User: The target is an Hsp70 family protein from Rhizophagus irregularis.

Target sequence: MDIRAVVAIDFGTTFSGFAYSNRADPEIITNDVWPQQIGVLKTNTVLQYDSNYQNVIKWGNPALAQRQSRKSKNLSVSKSVELFKLHLGNIPQNEKPPLPHQLNYEKSIGDYLRELGKPN

Starting binder: DDVDLVIIIKVDDDDISKDAVETLKRLLLSFVPVFPKNYLARKFKDEDGVDVDVLKVGGSWYFIFEIR

The predicted pose of the binder on its target:
């Protein structure tokens, strides 16, 4: 098996991270730069969308800034969306953390992984 | 056949449903091209083949994508 590159992703309920290596530069590199964070190996598994829940506005640590603030009246952005990974489990529906009705867990997981894979 | 890229996704959850496993496989296949192009400075062709293995080790699920 002649492998050119490997990417390893740790997709966690609260924190996620990734590392990679390629044959041209075989050292394993663990990503430690995230939106508004440097020097940590994981960032928050959190999203913030526009008000229509169509596009991600912020992800990771910056997306926590909108966690249920009563002082925020900015209707152009969503509240923080988190814990969507738990919808992958076999827990009863009534025990799953709620998601905004415009979202389902498949969209949120997909959106998060897409942001995680973008260049910094 | 040669393997160009391996993507390993670790999911910490002892109790993942069968539907969730299939959902993750589908979602991750749609994001595989983004990761290789962004971090490897290499473009992959649309016709690249993908094999997927799923393993449970220790309390975690691992999704292993081998892209040819």

Reply: Every structure here is modeled, so each effect on binding is a prediction, not a measurement.

User: The first mutant changes the binder's aspartate 15 to glutamate and leucine 27 to isoleucine. Asp15 hydrogen-bonds to target Asn90, and Leu27 rests against target Glu106 and Ile109. Does this weaken the hold?

Reply: No, the predicted hold is firmer, and this becomes the template. Glu15 keeps the hydrogen bonds, while Ile27 also reaches target Gly110. Its branching may suit that helix surface, though either substitution could be responsible.

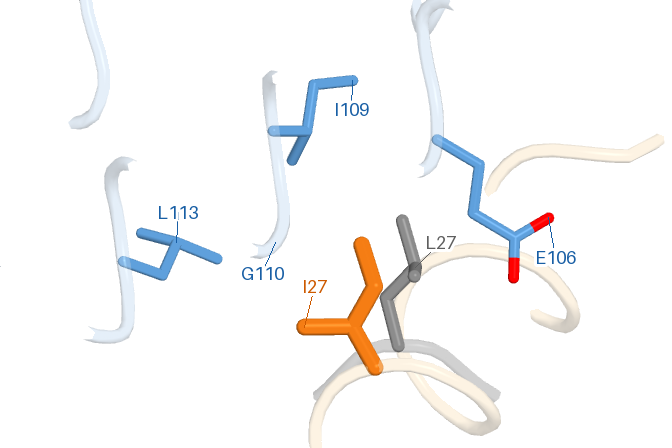
Leucine 27 to isoleucine near target Glu106, Ile109 and Gly110, with old side chain gray, new orange and target residues blue. Dashes in these pictures mark polar contacts in a single prediction; only those that persist from model to model count as bonds in the text.

User: Next come valine 3 to alanine, glutamate 15 to arginine, isoleucine 16 to leucine and leucine 24 to valine. The originals touch target Arg4, Asn90, Leu88 (faintly) and Leu88, respectively. Is the complex more or less stable?

Reply: Much less stable, as modeled. Leu16 and Val24 contact target Leu88, but Ala3 makes little contact and Arg15 keeps only backbone bonding. These losses may add up.

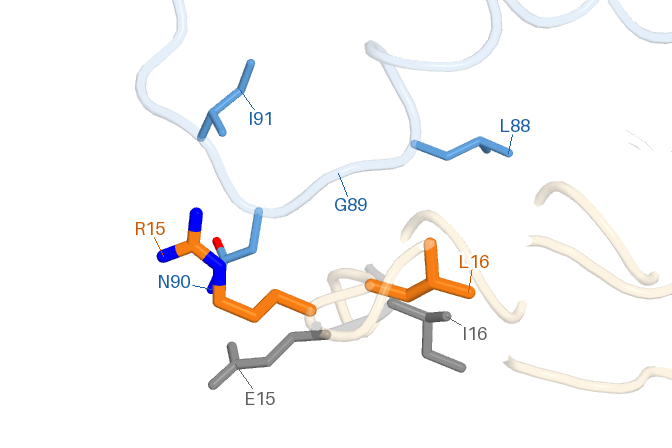
Glutamate 15 to arginine and isoleucine 16 to leucine near target Leu88 and Asn90.

User: Is the binder improved by phenylalanine 35 to leucine with proline 36 to serine? Phe35 covers target Val7, Ile9, Phe18 and Gly117; Pro36 meets target Phe18 and Tyr20.

Reply: It appears not; predicted binding hardly changes, and the template stays. Both positions lose most of their contact, but binder Asn38 and Tyr39 gain some, perhaps compensating.

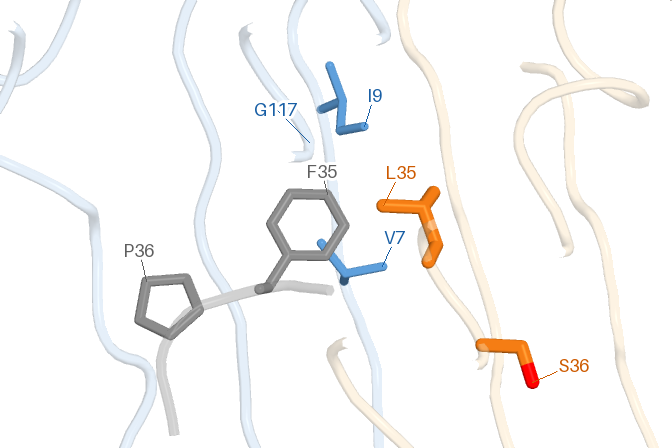
Phenylalanine 35 to leucine and proline 36 to serine near target Val7, Ile9 and Gly117, old binder overlaid on the new pose.

User: Do serine 17 to histidine and leucine 24 to threonine compromise binding? Ser17 bonds to target Leu88 through the backbone, and Leu24 lies against its side chain.

Reply: Yes, predicted binding suffers. Both replacements only graze Leu88. Small, polar threonine probably covers it poorly, though histidine may share the blame.

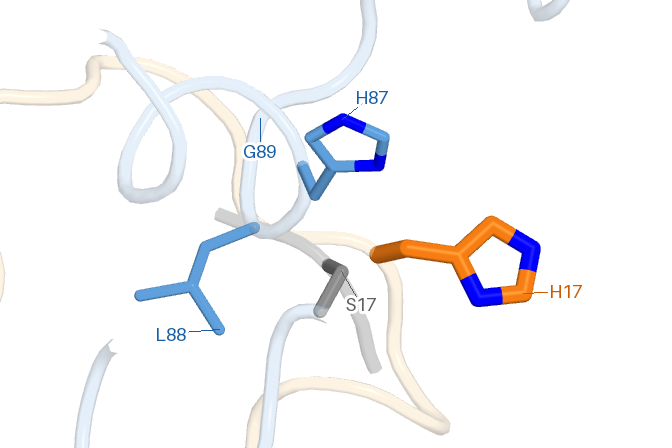
Serine 17 to histidine near target His87, Leu88 and Gly89.

User: Take aspartate 12 to glutamate, glutamate 15 to methionine, leucine 24 to aspartate and valine 34 to leucine. The originals contact target Lys85, Asn90, Leu88 and Gly117/Pro119, respectively. Is the hold reduced?

Reply: Yes, the predicted hold is far weaker. No reliable bound arrangement emerges, so contacts cannot explain it. Placing a charge against the target's hydrophobic Leu88 is one suspect.

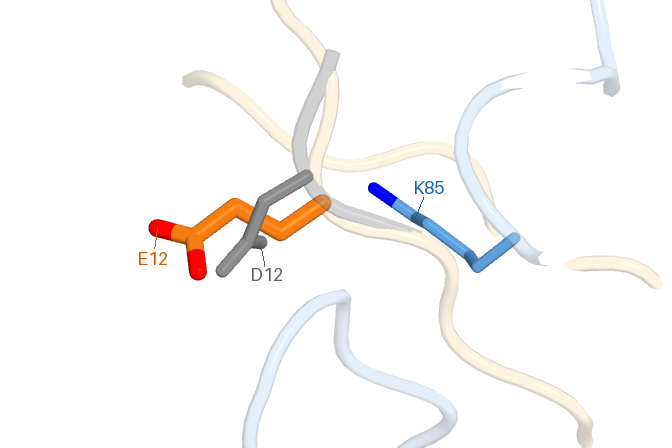
Aspartate 12 to glutamate near target Lys85.

User: What happens to stability with leucine 5 to isoleucine, phenylalanine 31 to tyrosine, glutamate 66 to aspartate and arginine 68 to isoleucine? Leu5 contacts target Ala5, Phe31 target Arg114, and the others almost nothing.

Reply: The modeled complex is less stable. Tyr31 still meets Arg114, but Ile5 loosens from Ala5, and binder Ser30 and Val34 lose contacts. The larger ring might displace the binder's helix, though it isn't tested alone.

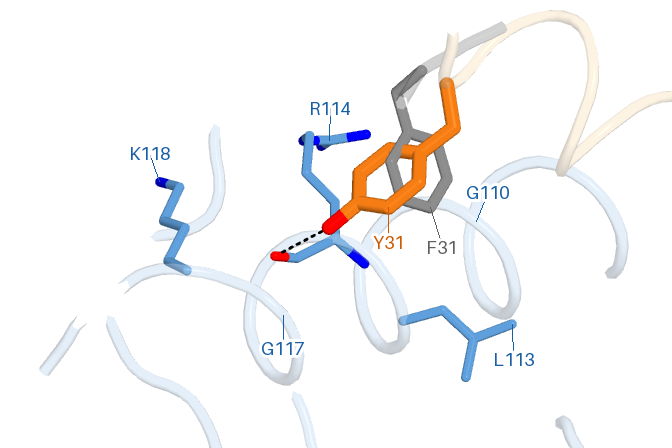
Phenylalanine 31 to tyrosine near target Gly110, Leu113 and Arg114.

User: Do leucine 24 to valine, isoleucine 27 to valine, phenylalanine 31 to histidine and phenylalanine 35 to alanine improve the binder? These helix residues cover target Leu88, the helix from Glu106 to Gly117, and Val7, Ile9 and Phe18.

Reply: It appears not; predicted binding worsens. His31 hydrogen-bonds to target Arg114 and Val24 retains Leu88, but Val27 keeps only Glu106 and Ala35 scarcely reaches Gly117. Shrinking so many side chains probably sacrifices hydrophobic burial.

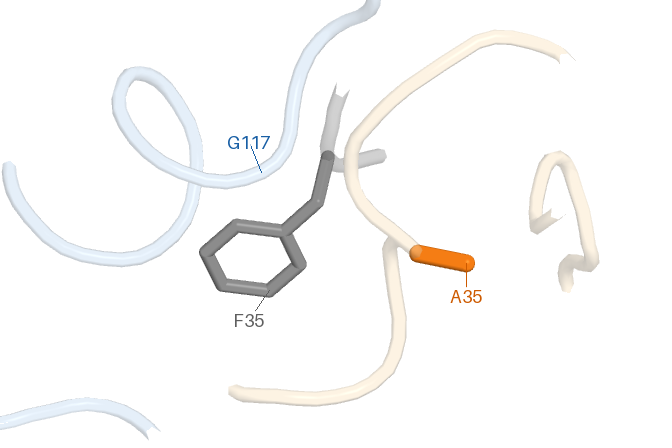
Phenylalanine 35 to alanine near target Gly117, old binder overlaid on the new pose.

User: Val34 leans on target Pro119 and shares a backbone hydrogen bond with target Gly117. Does valine 34 to serine compromise binding?

Reply: Yes, in the prediction. Ser34 loses both interactions, merely brushing Gly117. Valine's nonpolar branches likely help seat this part of the helix.

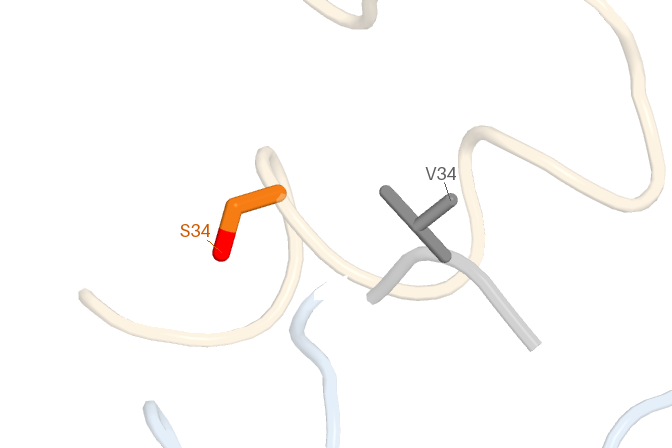
Valine 34 to serine, old binder overlaid on the new pose, with no target residue close enough to draw.

User: Consider aspartate 4 to glutamine, glutamate 15 to leucine, serine 17 to aspartate and leucine 24 to phenylalanine. Asp4 pairs with target Arg4 and Ala5, Glu15 with target Asn90, and the others meet target Leu88. Does the hold weaken?

Reply: Yes, the expected hold is reduced. Phe24 additionally reaches target Phe11 and Ile109, but the backbone bonds to Arg4, Asn90 and Leu88 disappear. Those losses may outweigh the added packing.

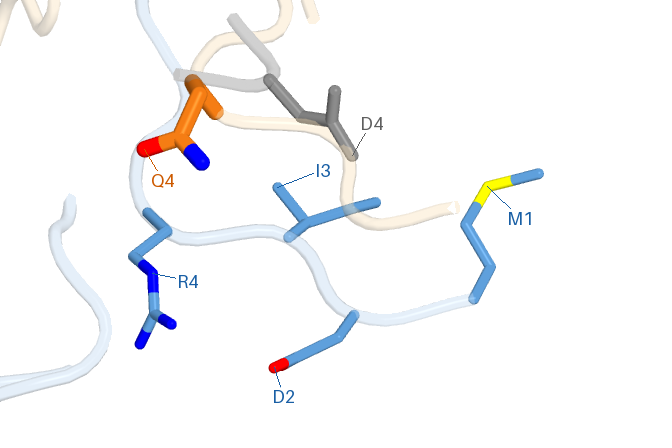
Aspartate 4 to glutamine near target Asp2, Ile3 and Arg4.

User: Besides that backbone pairing, Asp4 touches target Asp2. Would aspartate 4 to tyrosine make the complex more or less stable?

Reply: About equally stable, by prediction, so the template stays. Tyr4 lies against target Met1 and Ile3, and its backbone bonds to target Asp2 and Arg4. The new packing may offset the altered pairing.

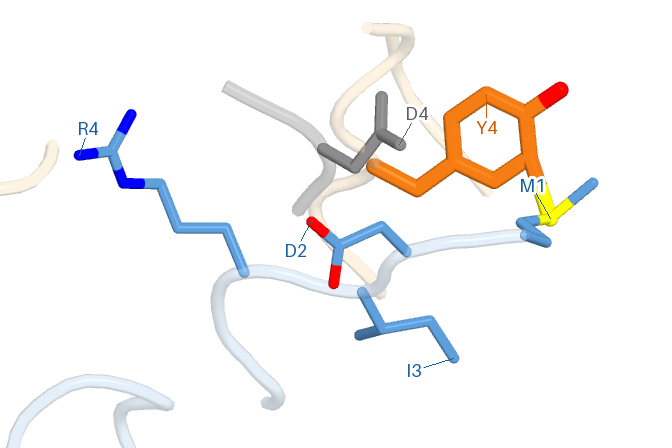
Aspartate 4 to tyrosine near target Met1, Asp2, Ile3 and Arg4.

User: Is the binder improved by aspartate 4 to glutamate with arginine 68 to glutamine? Asp4 pairs with the target's strand, while Arg68 has no lasting contact.

Reply: It appears not; predicted binding worsens sharply. Glu4 forms a salt bridge with target Arg4 but loses its backbone bond there, and binder Val34 and Phe35 lose contacts. The salt bridge seemingly cannot compensate, though Gln68 could matter indirectly.

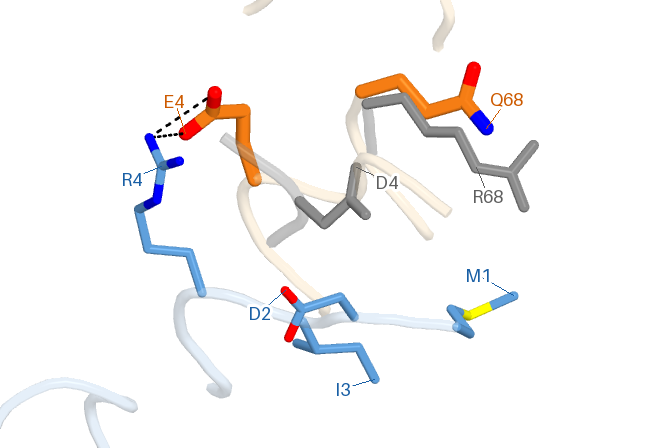
Aspartate 4 to glutamate and arginine 68 to glutamine, with target Met1 through Arg4.

User: Leu24 sits against target Leu88. Does leucine 24 to glycine compromise binding relative to the template?

Reply: Yes, severely in the model. Gly24 has no stable contact with the target. Removing the side chain probably leaves a hydrophobic gap, and glycine may also destabilize the helix.

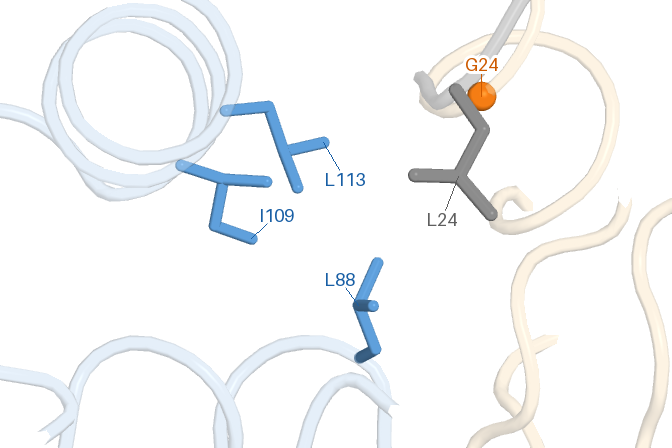
Leucine 24 to glycine near target Leu88, Ile109 and Leu113.

User: Does serine 17 to asparagine loosen the hold? Ser17 makes a backbone hydrogen bond with target Leu88.

Reply: No, the predicted hold is about the same, and the template stands. Asn17 keeps that bond and adds packing against Leu88. The backbone bond may be what counts here.

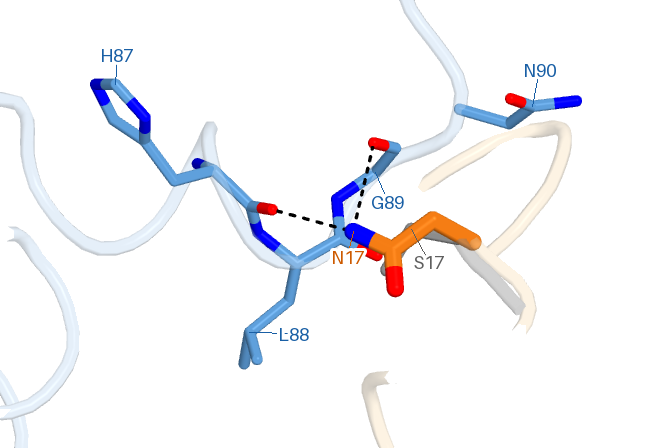
Serine 17 to asparagine near target Leu88, Gly89 and Asn90.

User: Would valine 34 to aspartate with phenylalanine 35 to leucine raise or lower stability? Both originals meet target Gly117; Val34 also touches target Pro119, and Phe35 the hydrophobic strands.

Reply: Modeled stability falls. Neither replacement keeps a consistent contact. Leu35 is tolerated in the earlier mutant with Ser36, so suspicion falls on the charged Asp34.

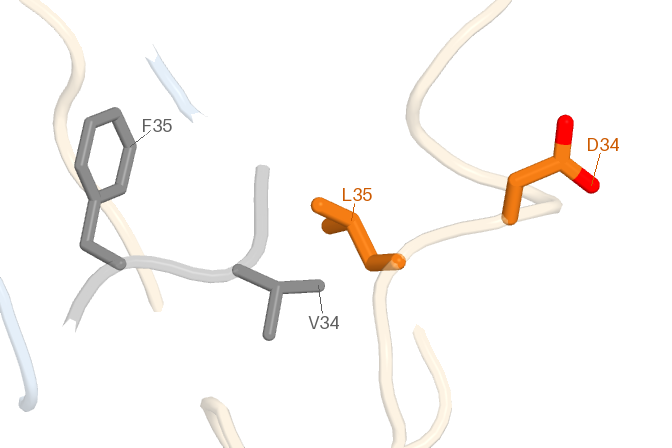
Valine 34 to aspartate and phenylalanine 35 to leucine, old binder overlaid on the new pose, with no target residue close enough to draw.

User: Do aspartate 4 to serine and alanine 20 to serine improve the binder? Asp4 pairs with target Arg4 and Ala5, and Ala20 touches target Leu88.

Reply: It appears not; predicted binding is much worse. Ser4 preserves the pairing and Ser20 adds a hydrogen bond to Leu88's backbone, yet nearby bonds to target Lys85 and Asn90 are lost. The hydroxyl at 20 may shift the adjoining binder loop, but neither substitution is isolated.

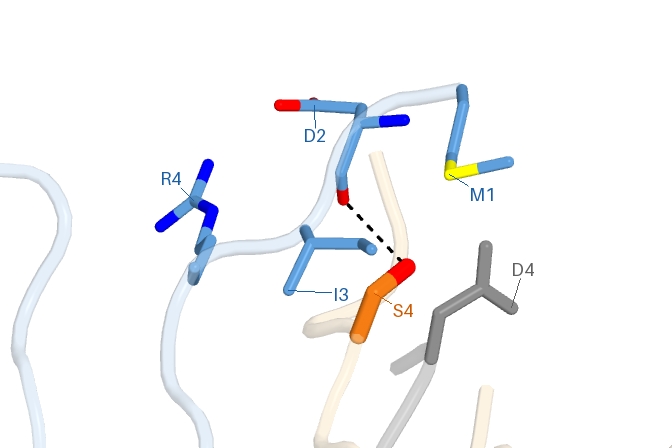
Aspartate 4 to serine near target Asp2, Ile3 and Arg4.

User: Phe31 rests on target Arg114. Does phenylalanine 31 to valine compromise binding?

Reply: No, it is a predicted improvement and becomes the template. Val31 contacts target Gly110 and Leu113 as well as Arg114. A compact hydrophobic side chain probably nestles against this helix better than a ring.

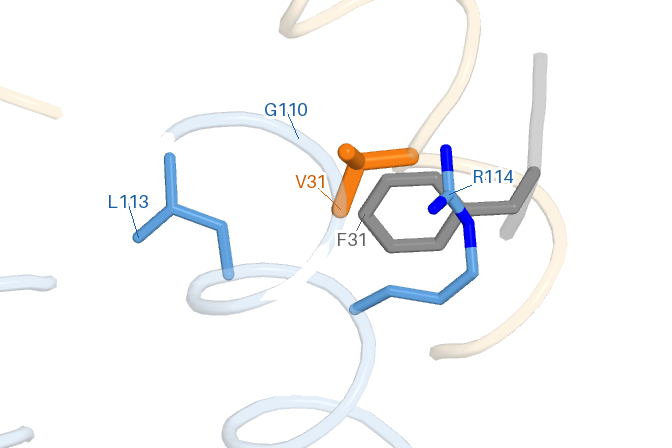
Phenylalanine 31 to valine near target Gly110, Leu113 and Arg114.

User: Leu40 lies against target Arg4. Does leucine 40 to valine reduce the hold?

Reply: Yes, the computed hold drops greatly. Val40 no longer stays in touch with the target, and binder Val3 loses contacts with target Met1, Asp2 and Arg4. Leucine's reach may help secure that end of the interface.

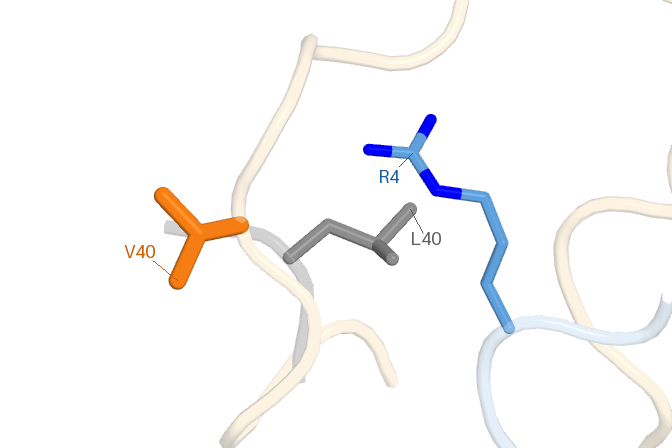
Leucine 40 to valine near target Arg4.

User: Now take aspartate 2 to histidine, valine 6 to leucine, aspartate 14 to leucine and isoleucine 16 to leucine. Binder Asp2 sits near the target's own Asp2, Val6 pairs with the target's strand, Asp14 has no regular partner, and Ile16 skims target Leu88. Is the complex more or less stable?

Reply: More stable, as predicted, making this the template. His2 replaces charge repulsion with hydrogen bonds, and Leu6 preserves the pairing. Leu14 contacts target Lys85, Leu86, Leu88 and Gly89, while Leu16 settles on Leu88. Relieved repulsion and added burial plausibly both help, but no single substitution can take credit.

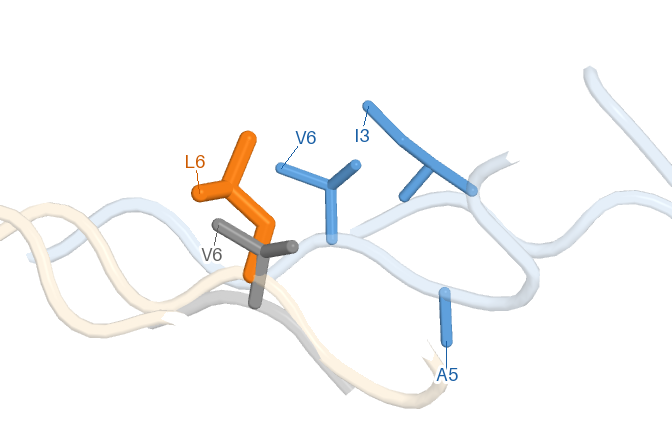
Valine 6 to leucine near target Ile3, Ala5 and Val6.

User: Which design is best overall?

Reply: That last mutant, predicted to bind far better than the start, with a confidently modeled interface. It carries His2, Leu6, Leu14, Glu15, Leu16, Ile27 and Val31.

Final binder: DHVDLLIIIKVDDLELSKDAVETLKRILLSVVPVFPKNYLARKFKDEDGVDVDVLKVGGSWYFIFEIR

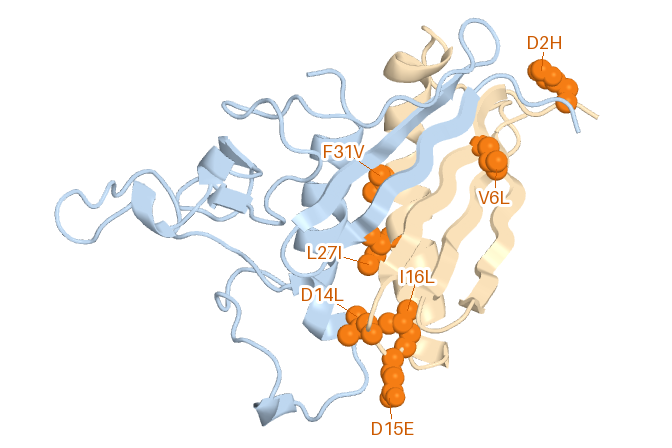
The whole final complex, target pale blue and binder pale orange, with side chains that differ from the start as orange spheres.

User: What does this target want from a binder?

Reply: The predictions favor a strand, around binder positions 4 to 10, paired backbone to backbone with target Ala5 through Phe11. They favor hydrophobic cover for target Leu88, most clearly from leucine at 24 and possibly from leucines at 14 and 16, alongside a backbone bond from 15 to target Asn90. Against the target's helix, they favor branched nonpolar residues: isoleucine at 27 and valine at 31 and 34. Leucine at 40 should reach target Arg4.

They disfavor shortening 24 or 40, small polar or charged residues at 34 and, less certainly, rings at 31 or an acid beside target Asp2. An extra salt bridge or hydrogen bond does not by itself predict tighter binding when packing or backbone pairing is lost.